The target is a bacterial DUF1415 domain-containing protein: MVLTVRSWVERTVIRLGLCPFAGKVFREGTIHYQVTAAATEEALLEALAAELGRVEETTLLIHPHVLTEFDAYNAFLDRADALLEALNLTGAYQIASFHPDYRFDQVAPDDPANRTNRSPFPMLHILREDRLGEAIDSYPDVHLIPERNIALMRKLGGAS

The starting antibody Fv, numbered sequentially along each chain: VH: EVQLVESGGGLVQPGGSLRLSCAASGFSIYYTRIHWVRQAPGKGLEWVASINAEFSIISYADSVKGRFTISADTSKNTAYLQMNSLRAEDTAVYYCARDKRVKINNAPVDRYRRLGYWGQGTLVTVSS VL: DIQMTQSPSSLSASVGDRVTITCRASQSIGSNLAWYQQKPGKAPKLLIYSASILNSGVPSRFSGSRSGTDFTLTISSLQPEDFATYYCQQLFKQPYTFGQGTKVEIK

Backbone model:
């Protein structure tokens, strides 16, 4: 599983430029890949809390056995954000979302724009806010990244 | 279907107490933040309080701190607003609303909070 | 507390007019702003969230924009059903404060 996710990060996220900040952490080997055996939402919250205690730049918490349906996964994200608030970690970390069946709000399920967040497994991406802020400050035109990514995904999906 | 129904409003004298209910259906209030928002007659909207029951995260507007208590009964899927030491300025229609965060694109920042579902409101009148 | 200053307090307009309502935050809130429509005796209805994103089922004549701490709700061609009171709300930090409202009336 880790090798599959690592390959997806290199060949899709980095090579297609979906997150221009990912290249540095990938080259430095500072991405923490953690697979959890959690089979319940409560066990996943515990696994998330354990990962939030680490001092790392970024963590991919891979949870292949829970929230395999996207709608349930998406609903869980409010609970994950509330966990950050309960731990007084809002502003220190944020959680980005990835799922094999990802669907952005108000986007059709078959729209290629959804592919930017369609990972090989369900997972929670834990980001340090200070590191993200540094990356954003150093990247010109960061506000154009989502539009560029949507256009790219639609171009690649429309080719078939 | 997501639905919120407020009840428990009525006429009460200054210094009195009243408990409002917000009965939810179509989602669990245990996992979802609920807000109370009020509107005095002819006036604007004022945020009053919120609760996340799962983690006991509770917040109040300064105007009601120490007098109002927000709570939830998960077995009834109902949030409550206990209002004590009521004053004339507490006269309002009280709404409950559901908080939800959403993501609309792959921007590196933010799932955005929205209050997309509101109850019909219940009137509280504080008058001698 | 973050204060939301909404202007104008009221305006008169005719069907077909372009209407613009503004809301200013007392500090940075990013895009954490919602716009609501409220008709007499009814609960507020969410129009716009995240400063510029149209809620499901809201007509495309409504739009929102942000410049720094200044936020704008625009109705491109006012319809009879759009005569109502409009509120902004910041959703960045509790207490989640509202603007004082803008009443849009028939001229």
């Amino acid at each position: 599983m880790v090798l599959t996710v690592r390959s997806w990060v290199e060949r899709t996220v980095i090579r297609l430029g979906l997150c221009p900040f990912a290249g540095k952490v990938f080259r430095e080997g500072t991405i923490h890949y953690q697979v959890t055996a959690a089979a319940t939402e409560e066990a996943l919250l515990e696994a998330l809390a354990a990962e939030l205690g680490r001092v790392e730049e970024t963590t991919l918490l891979i949870h292949p056995h829970v929230l395999t349906e996207f709608d349930a996964y998406n609903a869980f994200l409010d609970r994950a954000d509330a966990l950050l608030e309960a731990l007084n970690l809002t502003g220190a970390y944020q959680i980005a979302s990835f799922h094999p069946d990802y669907r952005f709000d108000q986007v059709a399920p078959d729209d290629p724009a959804n592919r930017t967040n369609r990972s090989p497994f369900p997972m929670l991406h834990i980001l340090r806010e200070d590191r993200l802020g540094e990356a954003i400050d150093s990247y010109p035109d960061v506000h154009l990244i989502p539009e560029r990514n949507i256009a790219l995904m639609r171009k690649l999906g429309g080719a078939s | 279907e997501v639905q919120l129904v407020e009840s428990g409003g009525g006429l009460v004298q200054p210094g009195g107490s009243l408990r409002l209910s917000c009965a939810a259906s179509g989602f669990s209030i245990y996992y979802t933040r609920i807000h109370w928002v009020r509107q005095a007659p002819g006036k604007g909207l004022e945020w009053v309080a919120s609760i996340n029951a799962e983690f006991s995260i509770i917040s109040y507007a300064d105007s009601v701190k120490g007098r109002f208590t927000i709570s939830a009964d998960t077995s009834k899927n109902t949030a409550y607003l206990q209002m004590n030491s009521l004053r004339a300025e507490d006269t309002a229609v009280y709404y409950c609303a559901r908080d939800k965060r959403v993501k609309i694109n792959n921007a590196p920042v933010d799932r955005y909070r929205r209050l997309g579902y509101w109850g019909q409101g219940t009137l509280v009148t504080v008058s001698s | 507390d973050i204060q939301m200053t909404q202007s104008p307090s009221s305006l008169s307009a005719s069907v077909g007019d372009r209407v613009t309502i503004t809301c200013r935050a007392s500090q940075s809130i990013g895009s954490n702003l919602a716009w609501y429509q409220q008709k007499p005796g009814k609960a507020p209805k969410l129009l716009i969230y995240s400063a510029s994103i149209l809620n499901s089922g809201v007509p495309s004549r409504f739009s929102g924009s942000r410049s720094g701490t200044d936020f704008t709700l625009t109705i491109s061609s006012l319809q009879p059903e759009d005569f109502a009171t409009y509120y902004c709300q910041q959703l960045f930090k509790q207490p989640y404060t509202f603007g004082q409202g803008t009443k849009v009336e028939i001229k």

Every structure and binding outcome here comes from computation rather than measurement.

What happens on changing heavy Pro108 to Gly, removing a CDR-H3 ring that rests against target Phe21?

Prediction: Computed affinity holds level, and the starting antibody remains the working design. Glycine finds no lasting partner, while heavy Ala107 reaches target Pro146. The Phe21 contact appears dispensable.

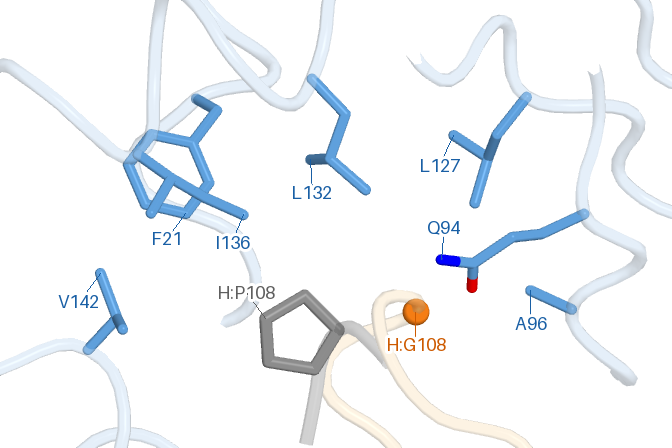
Heavy Pro108 (gray) to Gly (orange), with target residues including Phe21 and Leu132 in blue. Throughout, dashed lines are the polar contacts of just the one model drawn; some don't hold up in repeat predictions, and the text doesn't count them.

What about heavy Ile57 to Leu, where CDR-H2 meets target helix residues Ala82, Glu85 and Ala86?

Prediction: The predicted effect is neutral, and isoleucine stays. Leucine covers the same three residues, so either branching pattern seems to fit.

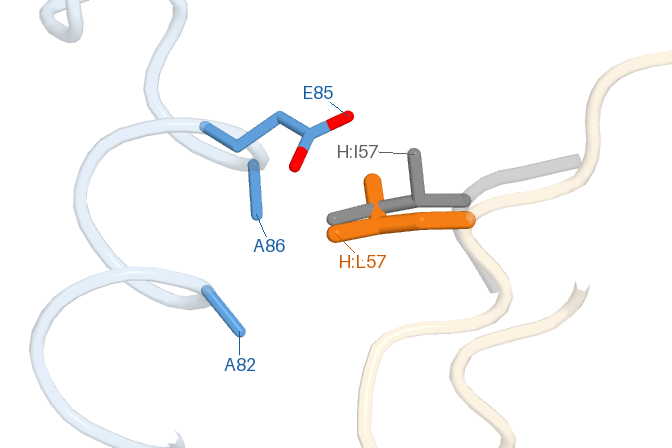
Heavy Ile57 to Leu, with target Ala82, Glu85 and Ala86.

How does heavy Asn106 to Ile fare, at a CDR-H3 position touching target Thr116 and Asn149?

Prediction: Predicted affinity is about the same, and the mutant is dropped. Isoleucine reaches target Val13, Leu18, Cys19 and Phe98, but losses elsewhere in the loop may offset this hydrophobic packing.

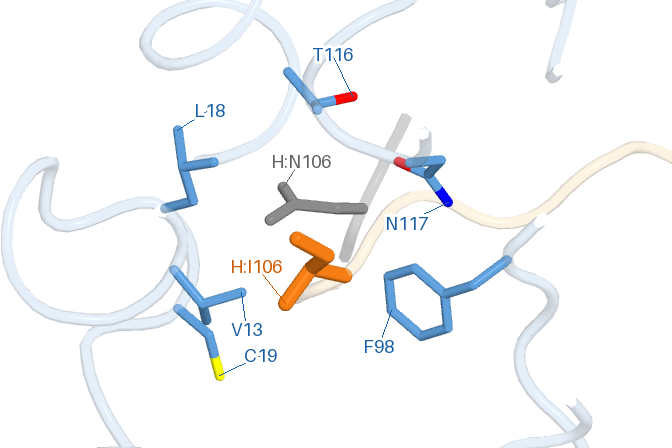
Heavy Asn106 to Ile, the earlier binder overlaid on the new pose, with target Val13, Leu18 and Phe98.

What follows from heavy Arg101 to Lys, Asn105 to Pro and Gly116 to Ala? In CDR-H3, the arginine pairs with target Asp81, the asparagine touches target Pro146, and the glycine has no regular partner.

Prediction: The combination is computed to be neutral and is not kept. Lysine preserves the salt bridge, suggesting that another positive side chain can serve. Proline meets target Phe104 and Ile150, while alanine stays unengaged.

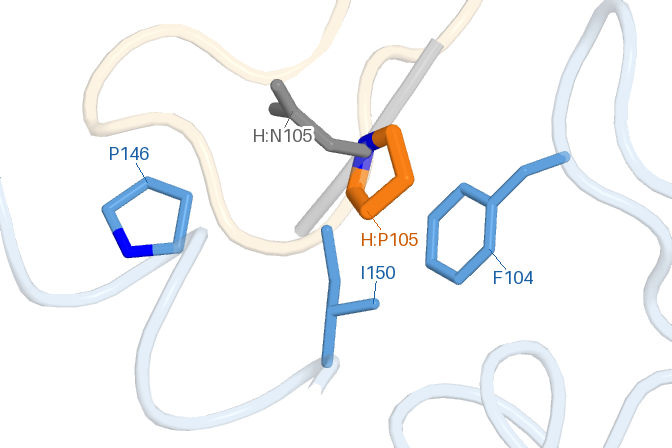
Heavy Asn105 to Pro, with target Phe104, Pro146 and Ile150.

What does heavy Asn52 to Phe do, at a CDR-H2 position that only grazes target Ala82?

Prediction: The substitution is predicted to stabilize the complex and enters the working design. The ring lies against target Asp78, Arg79 and Ala82. Covering this helix surface probably outweighs the contacts heavy Arg111 loses with target Leu77 and Asp78.

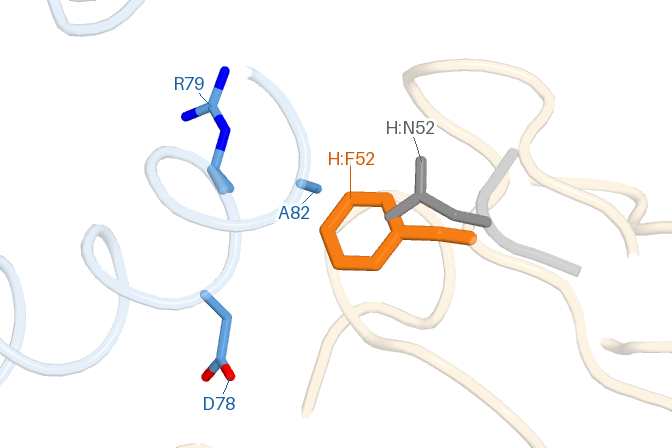
Heavy Asn52 to Phe, with target Asp78, Arg79 and Ala82.

How do heavy Lys100 to Asp, Arg101 to Lys and Pro108 to Leu combine? The first two positions form salt bridges with target Asp78 and Asp81, respectively, and the proline now touches target Leu132 and Ile136.

Prediction: Predicted affinity scarcely moves, so the working design stands. The bridge at heavy position 100 disappears, the one at 101 survives, and leucine merely brushes target Phe21. Heavy Arg111 pairs with target Asp78, possibly compensating.

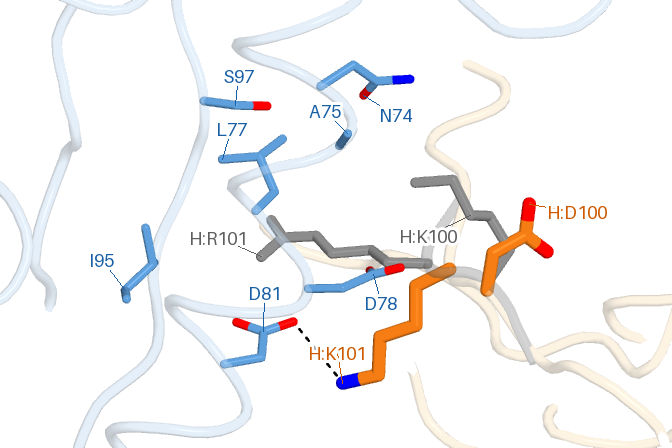
Heavy Arg101 to Lys and Lys100 to Asp, with target Asp78 and Asp81.

What comes of light Tyr49 to Phe, at a framework position that hydrogen-bonds to target Asp105 and Gln106?

Prediction: The computed effect is negligible, and tyrosine stays. Without the hydroxyl, both bonds vanish, suggesting that they contribute little overall.

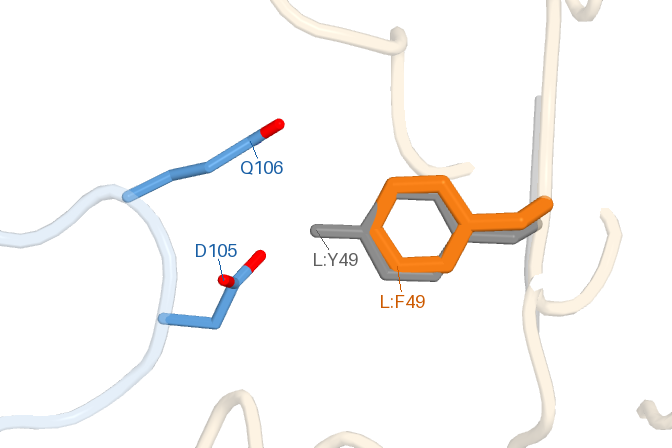
Light Tyr49 to Phe, with target Asp105 and Gln106.

What about heavy Arg33 to Asn, Asn106 to Met and Arg111 to Lys? In order, the old residues bridge from CDR-H1 to target Glu85, hydrogen-bond to target Leu18 and Asn149, and pair with target Asp81 and Glu129.

Prediction: This mutant is computed to be unfavorable and is discarded. Of those interactions, only the Asp81 bridge persists, although heavy Arg113 picks up target Glu85. Lost polar contacts are a plausible cause, but no single substitution can be blamed.

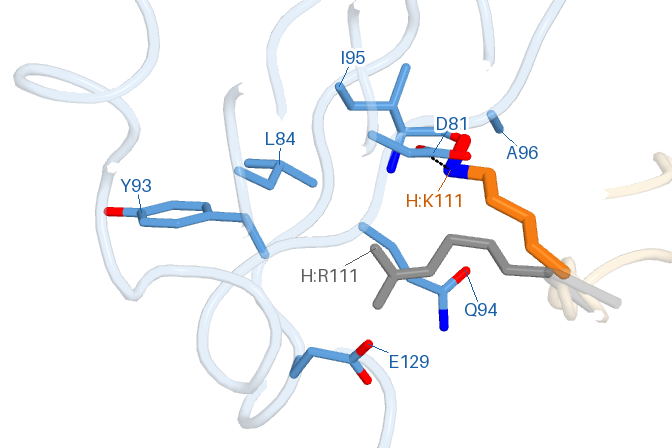
Heavy Arg111 to Lys, with target Asp81 and Glu129.

What results from heavy Phe52 to Leu, Ile104 to Leu and Asn105 to Arg? The ring covers target Asp78, Arg79 and Ala82, the isoleucine skims target Phe104 and Asp105, and the asparagine touches target Pro146.

Prediction: Predicted affinity decreases sharply, and nothing carries forward. Heavy Leu52 retains only target Ala82, and heavy Leu104 makes little contact. The arginine meets target Phe104, Val107 and Ile150 but approaches target Arg154. Reduced helix coverage and charge repulsion may both contribute.

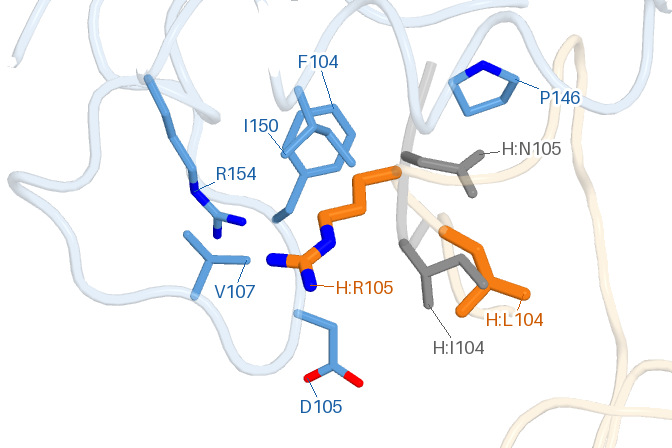
Heavy Asn105 to Arg and Ile104 to Leu, with target Phe104, Ile150 and Arg154.

How does a mutant with heavy Arg101 to Met, heavy Lys103 to Asn and light Asn55 to Gln behave? The arginine pairs with target Asp81, the lysine contacts target Phe104 and Asp105, and the CDR-L2 asparagine grazes target Gln106.

Prediction: Modelled stability is essentially unchanged, as is the working design. Methionine trades the bridge for packing against target Asp78, and glutamine loses contact. Heavy Asn103 keeps the backbone hydrogen bond to target Asp105 and adds a bond to target Asn74, perhaps balancing the loss.

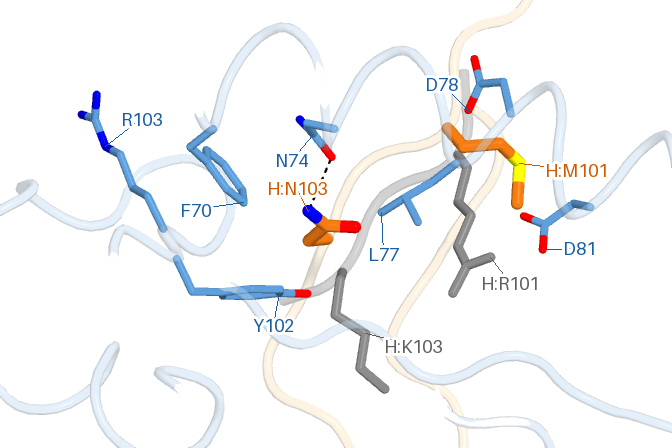
Heavy Lys103 to Asn and Arg101 to Met, with target Asn74, Asp78 and Asp81.

What does heavy Arg33 to Ile do alone, given the arginine's salt bridge to target Glu85?

Prediction: It is predicted to destabilize the complex greatly and is rejected. The antibody cannot be placed reliably, so its new contacts are unknown. The charge pair may help anchor it on the helix.

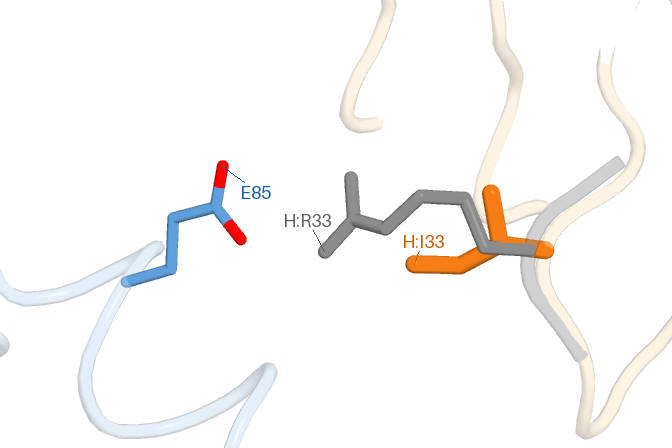
Heavy Arg33 to Ile, overlaid on the earlier design's pose, with target Glu85.

And heavy Ile57 to Arg, at the position covering target Ala82, Glu85 and Ala86?

Prediction: The predicted effect is negative, so isoleucine remains. Arginine touches target Glu85 and Ala86 without forming a salt bridge, and loses Ala82. This alanine-rich patch seems to prefer a compact hydrophobic partner.

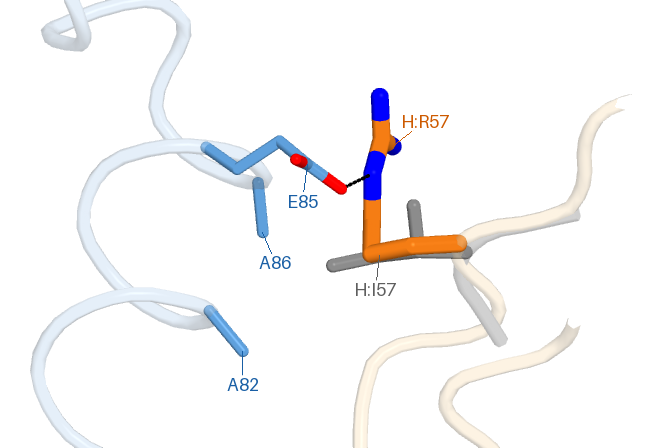
Heavy Ile57 to Arg, with target Ala82, Glu85 and Ala86.

What happens with heavy Ile57 to Leu, Asn105 to Pro and Ala107 to Ile together? The isoleucine sits on that same patch, while the asparagine touches target Pro146 and the alanine barely reaches it.

Prediction: Predicted affinity increases, and this mutant becomes the working design. Leucine preserves the helix contacts, proline meets target Phe104 and Ile150, and heavy Ile107 rests against target Val142 and Pro146. Added hydrophobic packing is the likely reason. Leucine was neutral alone and proline was part of a neutral mutant, which points toward Ile107 without isolating it.

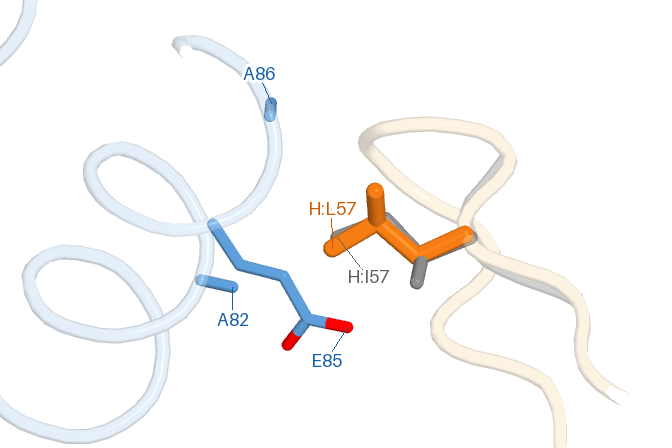
Heavy Ile57 to Leu, with target Ala82, Glu85 and Ala86.

How do heavy Arg101 to Tyr, heavy Ile107 to Met and light Asn55 to Met fare? The arginine bonds with target Asp78, Asp81 and Ile95, the isoleucine covers target Val142 and Pro146, and the asparagine skims target Gln106.

Prediction: The trio is computed to be unfavorable and is set aside. Tyrosine loses the Asp81 bridge and Ile95 bond, heavy Met107 shifts to target Ile145, and light Met55 stays peripheral. Heavy Lys100 also releases target Asp78. Since heavy Arg111 takes over the Asp81 bridge, altered loop packing may matter more than the missing charge.

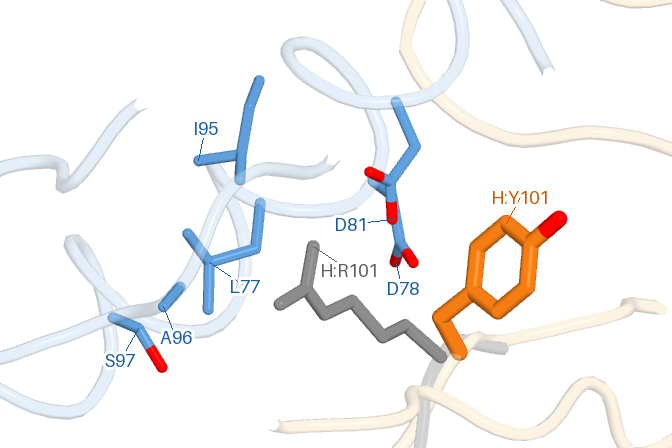
Heavy Arg101 to Tyr, with target Asp78, Asp81 and Ile95.

What about heavy Lys100 to Asn, Ile107 to Tyr and Val109 to Thr? The lysine pairs with target Asp78, the isoleucine touches target Val142 and Pro146, and the valine contacts target Gln94 and Leu132.

Prediction: No clear change in affinity is predicted, and the working design stays. Tyrosine moves to target Cys19, while the other two make only glancing contact. The contacts do not explain why these losses are tolerated.

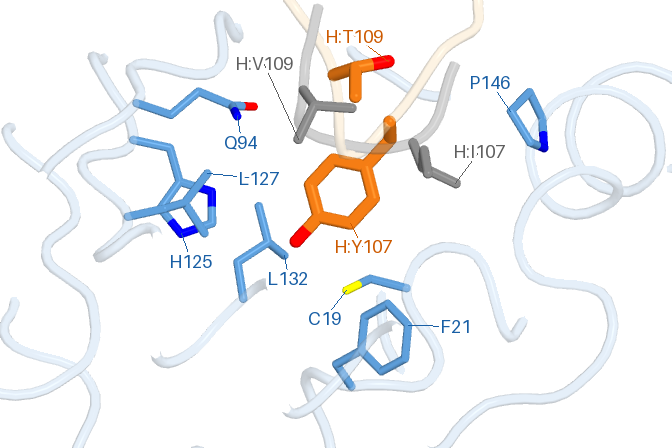
Heavy Ile107 to Tyr and Val109 to Thr, with target Cys19, Gln94 and Leu132.

The best design overall, with predicted affinity far above the start, carries heavy Asn52 to Phe, Ile57 to Leu, Asn105 to Pro and Ala107 to Ile: VH: EVQLVESGGGLVQPGGSLRLSCAASGFSIYYTRIHWVRQAPGKGLEWVASIFAEFSLISYADSVKGRFTISADTSKNTAYLQMNSLRAEDTAVYYCARDKRVKIPNIPVDRYRRLGYWGQGTLVTVSS VL: DIQMTQSPSSLSASVGDRVTITCRASQSIGSNLAWYQQKPGKAPKLLIYSASILNSGVPSRFSGSRSGTDFTLTISSLQPEDFATYYCQQLFKQPYTFGQGTKVEIK

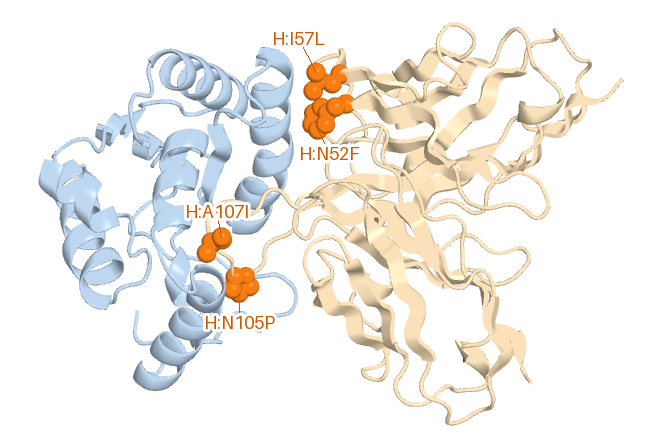
The final complex, with the target pale blue, the antibody pale orange and substituted side chains as orange spheres.

What does this target want from a binder?

The predictions favor hydrophobic coverage of the target helix from Asp78 to Ala86, with an aromatic ring at heavy position 52, alongside heavy Phe55, and leucine or isoleucine at heavy 57. They also favor keeping heavy Arg33 opposite target Glu85.

In CDR-H3, the favored design places nonpolar heavy Pro105 and Ile107 against target Phe104, Ile150, Val142 and Pro146. Heavy Lys100, Arg101, Lys103 and Arg111 meet acidic target residues, although the first three can each be replaced in some combinations without predicted loss.

The predictions argue against isoleucine at heavy 33 and arginine at heavy 57. Less certainly, because the evidence comes from combined substitutions, they discourage leucine at heavy 52, tyrosine at heavy 101 and a positive charge at heavy 105, near target Arg154.